# Side-chain recognition between a nanobody and THEM4

The target is the acyl-coenzyme A thioesterase THEM4 from Acidobacteriaceae: MTKNTEPPAHPWKPLSHGAPNRCFGCSQTNEVGLRLEFAACEDGTVTAEAMIGDQYEGPPGFVHGGIIATLLDEAMSKANRAHGEIAVTRQLHVEYLHPVPSDEVVRIEGRVERAEGRKLWTMGRILNQSGKELTTAKGFFIALRKATADSLRRE

The starting nanobody is: QVQLVETGGGLVQPGGSLRLSCTASGFTFSKHIMNWVRQAPGKGLEWLSGIGHRLGRAYYADSVKGRFTISRDNAKNTLYLQMNSLQPDDTAVYFCARQDGSNFGNSFDYWGQGTQVTVSS

Structure prediction before any mutation:
């Protein structure tokens, strides 16, 4: 007879990234957000496997173009972080090659292509399960100052 | 209150089959991605399979692909796992788990107490 009516521990819950935030792309506490997490590869590419729900659709059955841009911006931001920089988006160019279906698993990737001083040029893409590029993006980012140069800035 | 209750576990001989059920309550089951996860004795948690809510597309870990089949009945708020060709390595507690966020197969916010599956001669 078991005495334990509580569920087992949840070791697969997303890891905290420090202080809570409400980021629409990655905050685990934003109930309406995407709540994405990315894993880093040795070559600096970051990836996520995701299934985007129908509440994020544009045309029926397909993810809204603005949500696609958010997915790509988030992937590129995480690639910048894996590269050692917390940066803000200055420019984002998205090529919508094929529709991204909701309720299907897609792979989202980001990778820093070039960094010079505080400037980062990062790319992103969304692939279907067969490896077809559905959407690609290029982004230009500016690294934020670390606390040593601007002590009023916080993560 | 979200609840997930797994049933259908038991003792089975190698090569045998079992069908697990997970009855959901306290949320709109038909709007959630659902998963099966297991924990073998002394091991960590292993994701097995997940299923979308609108199209019902099913995805499987390599370790169970071809042997296990996930399905759902949204009218009955029930998730299923048909397990065939069971082997001793499949011995574990099996949990159904609700997907948390947009990541697939590695983030869960609710899960049940589990049901024991034992594959033994």
């Amino acid at each position: 007879m078991t005495k334990n009516t509580e569920p087992p521990a949840h070791p697969w819950k997303p890891l905290s990234h420090g202080a809570p935030n409400r980021c629409f792309g990655c905050s685990q506490t934003n109930e309406v957000g995407l709540r994405l997490e990315f894993a880093a590869c040795e070559d600096g590419t970051v990836t996520a496997e995701a299934m985007i729900g129908d509440q994020y659709e544009g045309p029926p059955g397909f993810v809204h173009g603005g949500i696609i841009a958010t997915l790509l911006d988030e992937a590129m931001s995480k690639a910048n972080r894996a590269h050692g920089e917390i940066a803000v988006t200055r420019q984002l160019h998205v090529e919508y090659l094929h529709p991204v279906p909701s309720d299907e698993v897609v792979r989202i990737e980001g990778r820093v292509e070039r960094a010079e001083g505080r400037k980062l040029w990062t790319m992103g893409r969304i692939l279907n399960q067969s490896g077809k590029e559905l959407t690609t993006a290029k982004g230009f980012f500016i690294a934020l100052r670390k606390a040593t140069a601007d002590s009023l800035r916080r993560e | 209150q979200v609840q997930l209750v797994e049933t259908g576990g038991g003792l089975v001989q190698p090569g045998g089959s079992l069908r697990l059920s997970c009855t959901a309550s306290g949320f709109t089951f038909s709007k959630h991605i659902m998963n099966w996860v297991r924990q073998a004795p002394g091991k960590g948690l292993e994701w097995l399979s997940g299923i979308g809510h609108r199209l019902g597309r099913a995805y499987y870990a390599d370790s169970v692909k071809g042997r296990f089949t996930i399905s759902r009945d949204n009218a009955k708020n029930t998730l299923y796992l048909q397990m065939n060709s069971l082997q001793p390595d499949d011995t574990a507690v099996y949990f159904c788990a609700r997907q948390d966020g947009s990541n697939f197969g590695n983030s869960f916010d609710y899960w049940g107490q589990g049901t024991q599956v034992t594959v033994s001669s």

The site consists mostly of target loops around a short strand, Ala48 to Ala50. The binder's CDR3 lies along this strand and target Leu34 to Glu37, while CDR2 meets target Ser102 to Val105. Numbering is sequential along each chain.

Every structure described here, and every gain, loss or lack of change, is computed rather than measured. Each candidate is compared with the parent sequence, the best design up to that point.

## 1. N103Y

N103Y in CDR3 is predicted to be severely damaging. Asn103 rests against target Leu36 and Glu37 and hydrogen-bonds to the Glu37 backbone. With tyrosine, no reliable binding arrangement emerges, perhaps because the ring cannot fit where the small amide does.

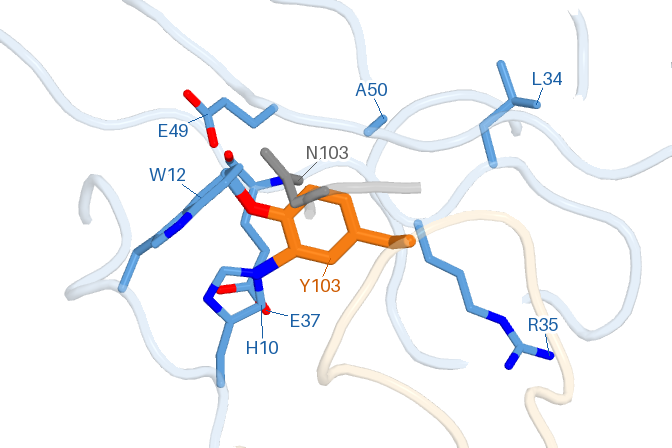
N103Y near target Leu34, Arg35 and Glu37, with the old side chain gray, the new one orange and target residues blue. Throughout, dashed lines are the polar contacts of just the one model drawn; the description keeps to bonds found in a majority of the models.

## 2. S102V

With S102V in CDR3, predicted affinity rises, and this candidate becomes the parent sequence. Both residues form backbone hydrogen bonds with target Leu34 and Met51 and touch Leu36. Valine gives up serine's additional bond to the target Leu34 backbone but adds packing against Leu34, Ile52 and Tyr56. This largely nonpolar recess appears to suit methyl groups better than a hydroxyl.

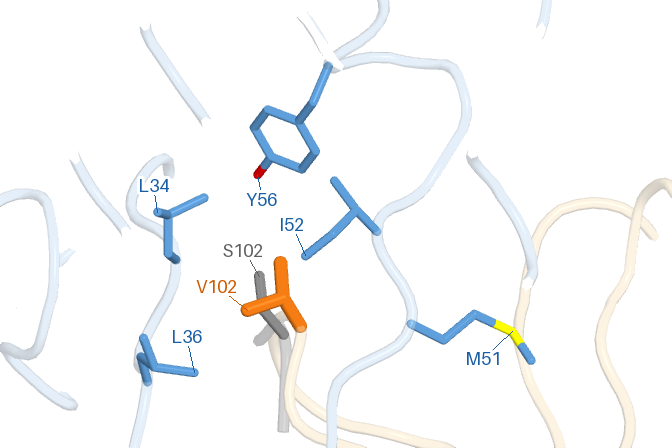
S102V among target Leu34, Leu36, Met51, Ile52 and Tyr56.

## 3. Y59F

The candidate carrying Y59F in CDR2 is expected to be a much weaker binder. Phenylalanine keeps tyrosine's contacts with target Met51, Val105 and Gln129 and adds Glu104, but loses the hydrogen bond to the Val105 backbone, and the nanobody shifts. The hydroxyl probably holds the ring in register.

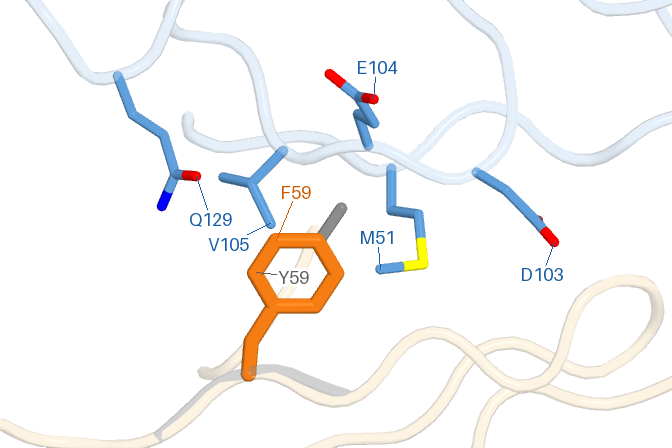
Y59F beside target Met51, Val105 and Gln129, with the old binder laid onto the new pose.

## 4. G52V+N106L+D109L

Predicted affinity falls sharply with G52V+N106L+D109L. In CDR2, Val52 presses on target Asp103, where glycine only grazes Met51. In CDR3, Leu106 loses asparagine's contact with target Trp12, while Leu109 newly reaches target Arg35. The binder moves, losing other CDR2 packing against target Asp103 and Glu104. Crowding at position 52 is plausible, but the mutations' effects cannot be separated.

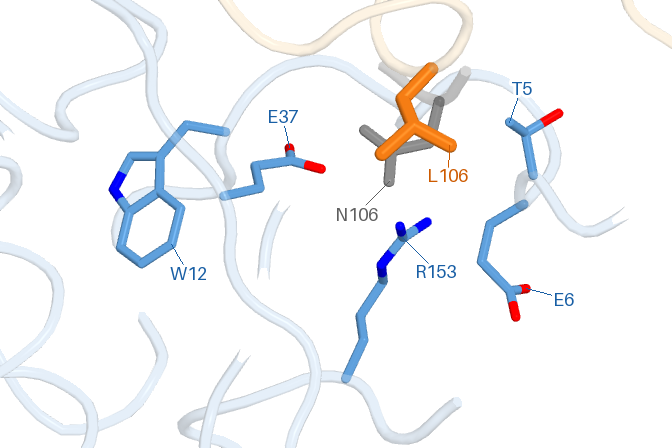
N106L with target Trp12, Glu37 and Arg153.

## 5. F108Y

F108Y in CDR3 is predicted to be tolerated, with no clear change, so the parent sequence stays. Phe108 leans on target Trp12, whereas tyrosine finds no lasting partner. That aromatic contact therefore seems dispensable.

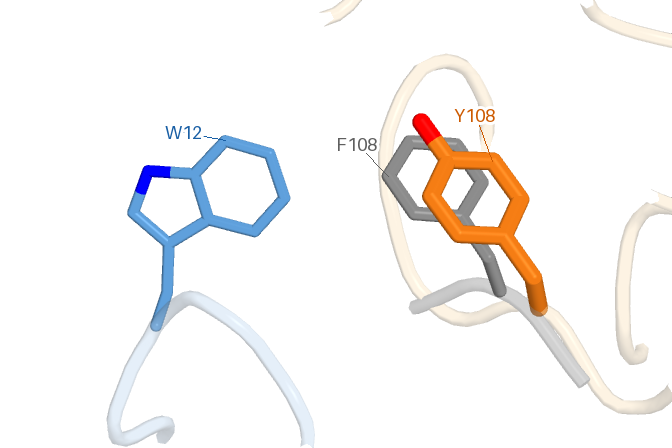
F108Y with target Trp12.

## 6. L55R+R57Y+G101I

L55R+R57Y+G101I gives a far poorer predicted binder. In the parent's CDR2, Leu55 touches target Asp103 and Arg57 forms a salt bridge with target Glu104; Gly101 in CDR3 skims target Leu34 and Arg35. The candidate cannot be placed with confidence. A lost charge pair or new bulk in place of glycine could each contribute.

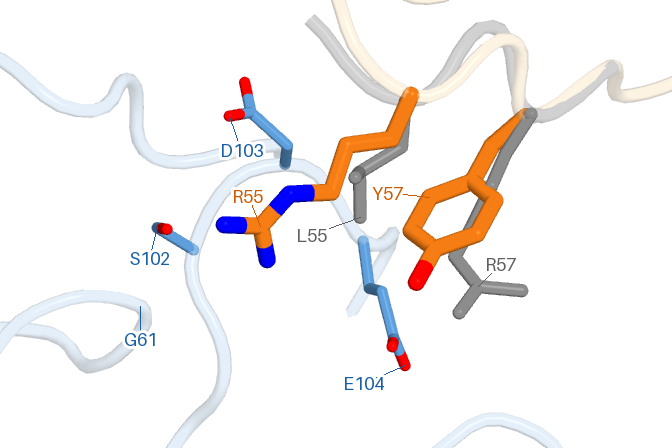
R57Y and L55R near target Asp103 and Glu104, with the candidate laid onto the earlier design's pose.

## 7. F104Y

F104Y in CDR3 makes predicted affinity fall steeply. Both rings contact target Ala50, Met51 and Val105, and the backbone pairing with target Glu49 survives. Tyrosine also packs against Glu49, but the binder shifts and its Ser107 loses a hydrogen bond to target Glu37. The added hydroxyl seems hard to accommodate on this nonpolar patch.

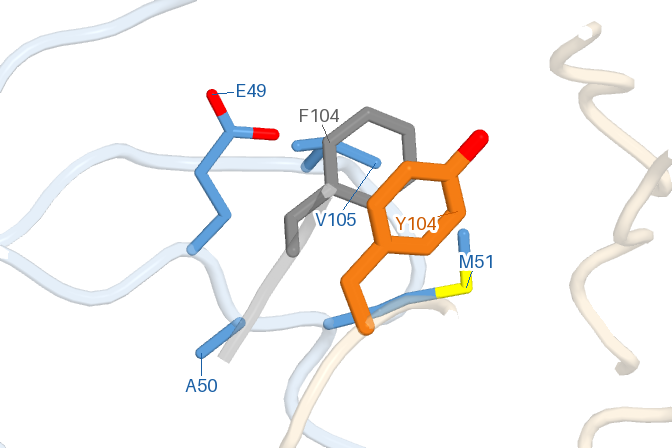
F104Y against target Glu49, Ala50, Met51 and Val105.

## 8. F108P

F108P is predicted to be highly damaging. Proline leaves target Trp12 and only brushes Pro7 and Pro8 as the nanobody repositions. Since tyrosine loses the same contact harmlessly, the likelier cause is proline's restriction of the CDR3 backbone, or the loss of an aromatic ring that supports the loop.

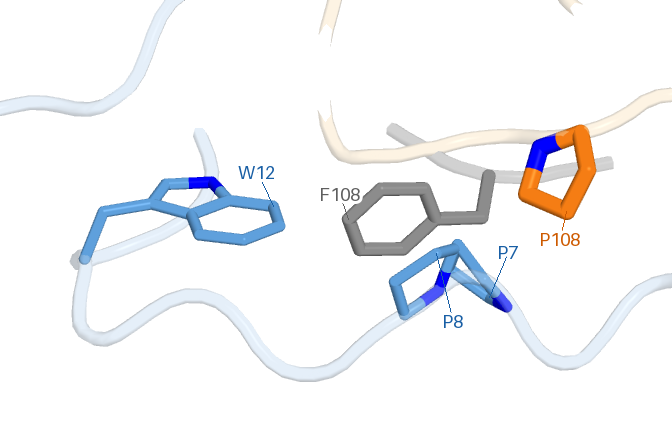
F108P with target Pro7, Pro8 and Trp12.

## 9. N106T

N106T in CDR3 is predicted to be advantageous and is carried forward. Asn106 lies against target Trp12, but threonine has no persistent contact, and binder hydrogen bonds to target Arg35 and Glu37 disappear elsewhere. The contacts do not explain the gain.

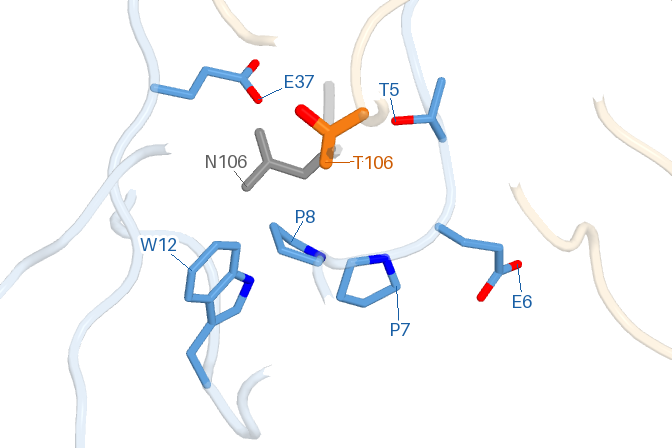
N106T with target Pro7, Pro8, Trp12 and Glu37.

## 10. Y59S+D100N+G101D

With Y59S+D100N+G101D, the nanobody is expected to be a far weaker binder. Serine removes the ring that covers target Met51, Val105 and Gln129. Asn100 lacks the charge that pairs Asp100 with target Lys3 and Arg35, and Asp101 adds a carboxylate where there was no side chain. No dependable complex is modelled, and no single mutation can be blamed.

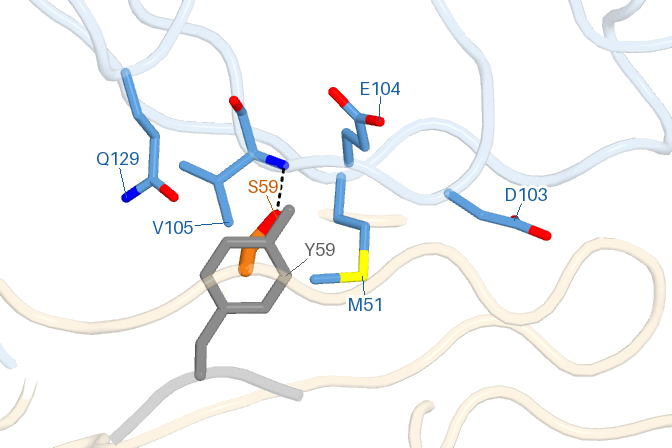
Y59S with target Met51, Val105 and Gln129.

## 11. Q99E

Q99E in CDR3 yields a much poorer predicted binder. Gln99 hydrogen-bonds to the backbone of target Met51, while glutamate makes no stable contact. The two are similar in size, so the amide's ability to donate a hydrogen bond, or its neutrality, probably matters.

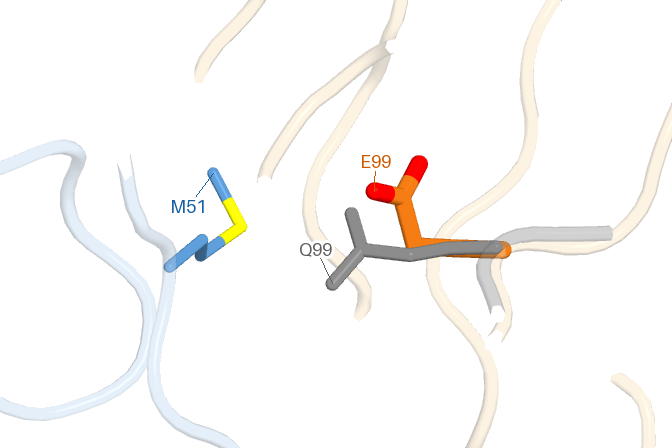
Q99E beside target Met51.

## 12. G52N

For G52N in CDR2, predicted affinity falls a long way. Glycine lightly touches target Met51 and Asp103; asparagine packs against the former and bonds to the latter's backbone. However, the binder moves, and its His53, Arg54 and Leu55 all lose their backbone hydrogen bonds to Asp103. A side chain here apparently unseats the loop, consistent with the candidate containing G52V.

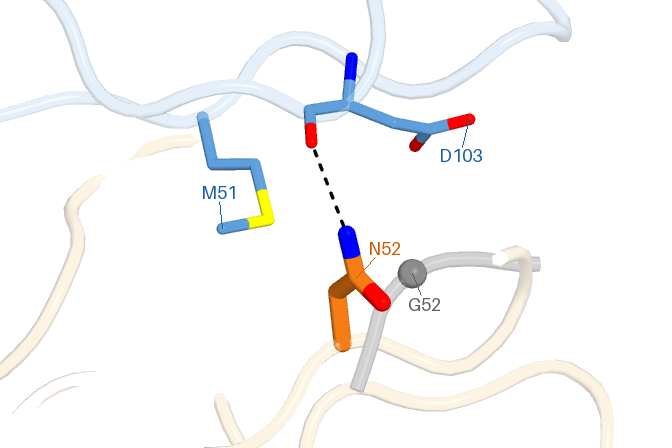
G52N with target Met51 and Asp103.

## 13. R54N+G105Y+Y110A

The combination R54N+G105Y+Y110A is predicted to be very damaging. Asn54 loses arginine's salt bridge to target Glu57 and hydrogen bond to target Ser102, bonding instead to target Asp54. In CDR3, Tyr105 adds contacts with target Pro8 and Glu49, while position 110 stays unengaged. The binder shifts, possibly through the lost charge or the added ring, though neither is isolated.

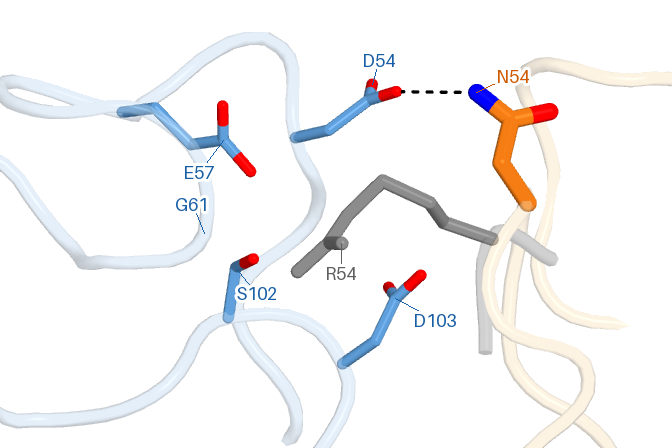
R54N among target Asp54, Glu57, Ser102 and Asp103.

## 14. Y59R

The Y59R candidate is expected to be a weaker binder. Arginine still reaches target Val105 and Gln129, but lacks tyrosine's packing against target Met51 and its bond to the Val105 backbone. Together with Y59F, this suggests that the site favors a ring bearing a hydroxyl.

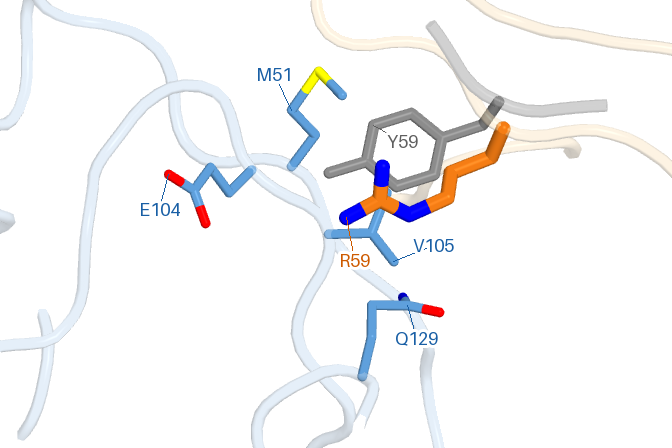
Y59R with target Met51, Val105 and Gln129.

## 15. D100A+F108Y+D109E

D100A+F108Y+D109E, all in CDR3, produces a better predicted binder and is kept. Ala100 surrenders aspartate's salt bridges to target Lys3 and Arg35. In a shifted pose, Glu109 pairs with Arg35, perhaps because it reaches farther than the unengaged Asp109. Tyr108 has no regular contact, where phenylalanine just grazes target Lys3. F108Y alone is neutral in an earlier parent, which hints at the relocated salt bridge, but the gain belongs to the set.

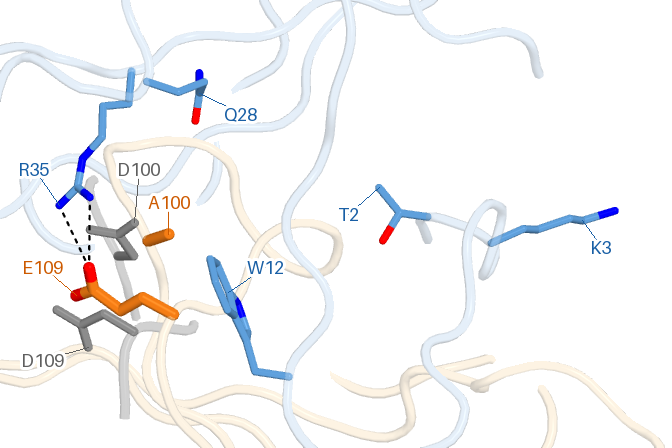
D100A and D109E with target Lys3 and Arg35.

## What the target favors

The best design carries D100A+S102V+N106T+F108Y+D109E. It has a confidently modelled interface and is expected to be a much stronger binder than the starting nanobody.

Its sequence is: QVQLVETGGGLVQPGGSLRLSCTASGFTFSKHIMNWVRQAPGKGLEWLSGIGHRLGRAYYADSVKGRFTISRDNAKNTLYLQMNSLQPDDTAVYFCARQAGVNFGTSYEYWGQGTQVTVSS

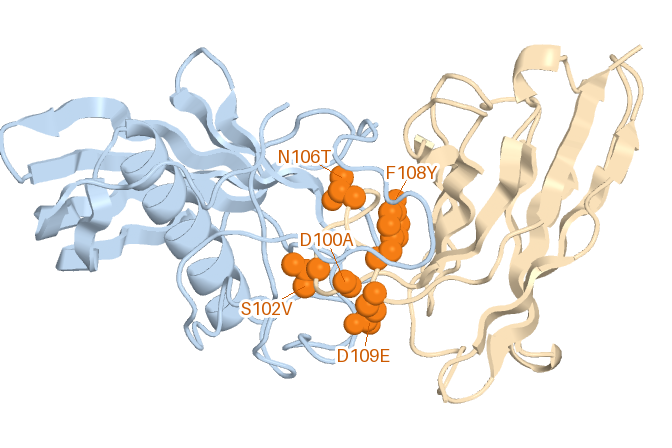
The final complex, with the target pale blue, the binder pale orange and side chains that differ from the start as orange spheres.

In CDR3, the predictions favor backbone pairing with the target, supported by nonpolar side chains: Val102 in the recess by target Leu34 and Ile52, and Phe104 over target Ala50 and Met51. The binder's neutral amides Gln99 and Asn103 suit the target's exposed backbone. An acidic partner for target Arg35 is retained, at position 109 in the best design, and threonine is preferred to asparagine at 106 for unclear reasons.

In CDR2, the predictions favor Tyr59 with its hydroxyl, and Gly52, which appears to let the following backbone grip target Asp103. Binder Arg54 and Arg57 complement target Glu57 and Glu104, although neither is tested alone. The changes to avoid are a side chain at 52, replacement of Tyr59, an acid at 99, a bulky ring at 103, a hydroxyl on the ring at 104 and proline at 108.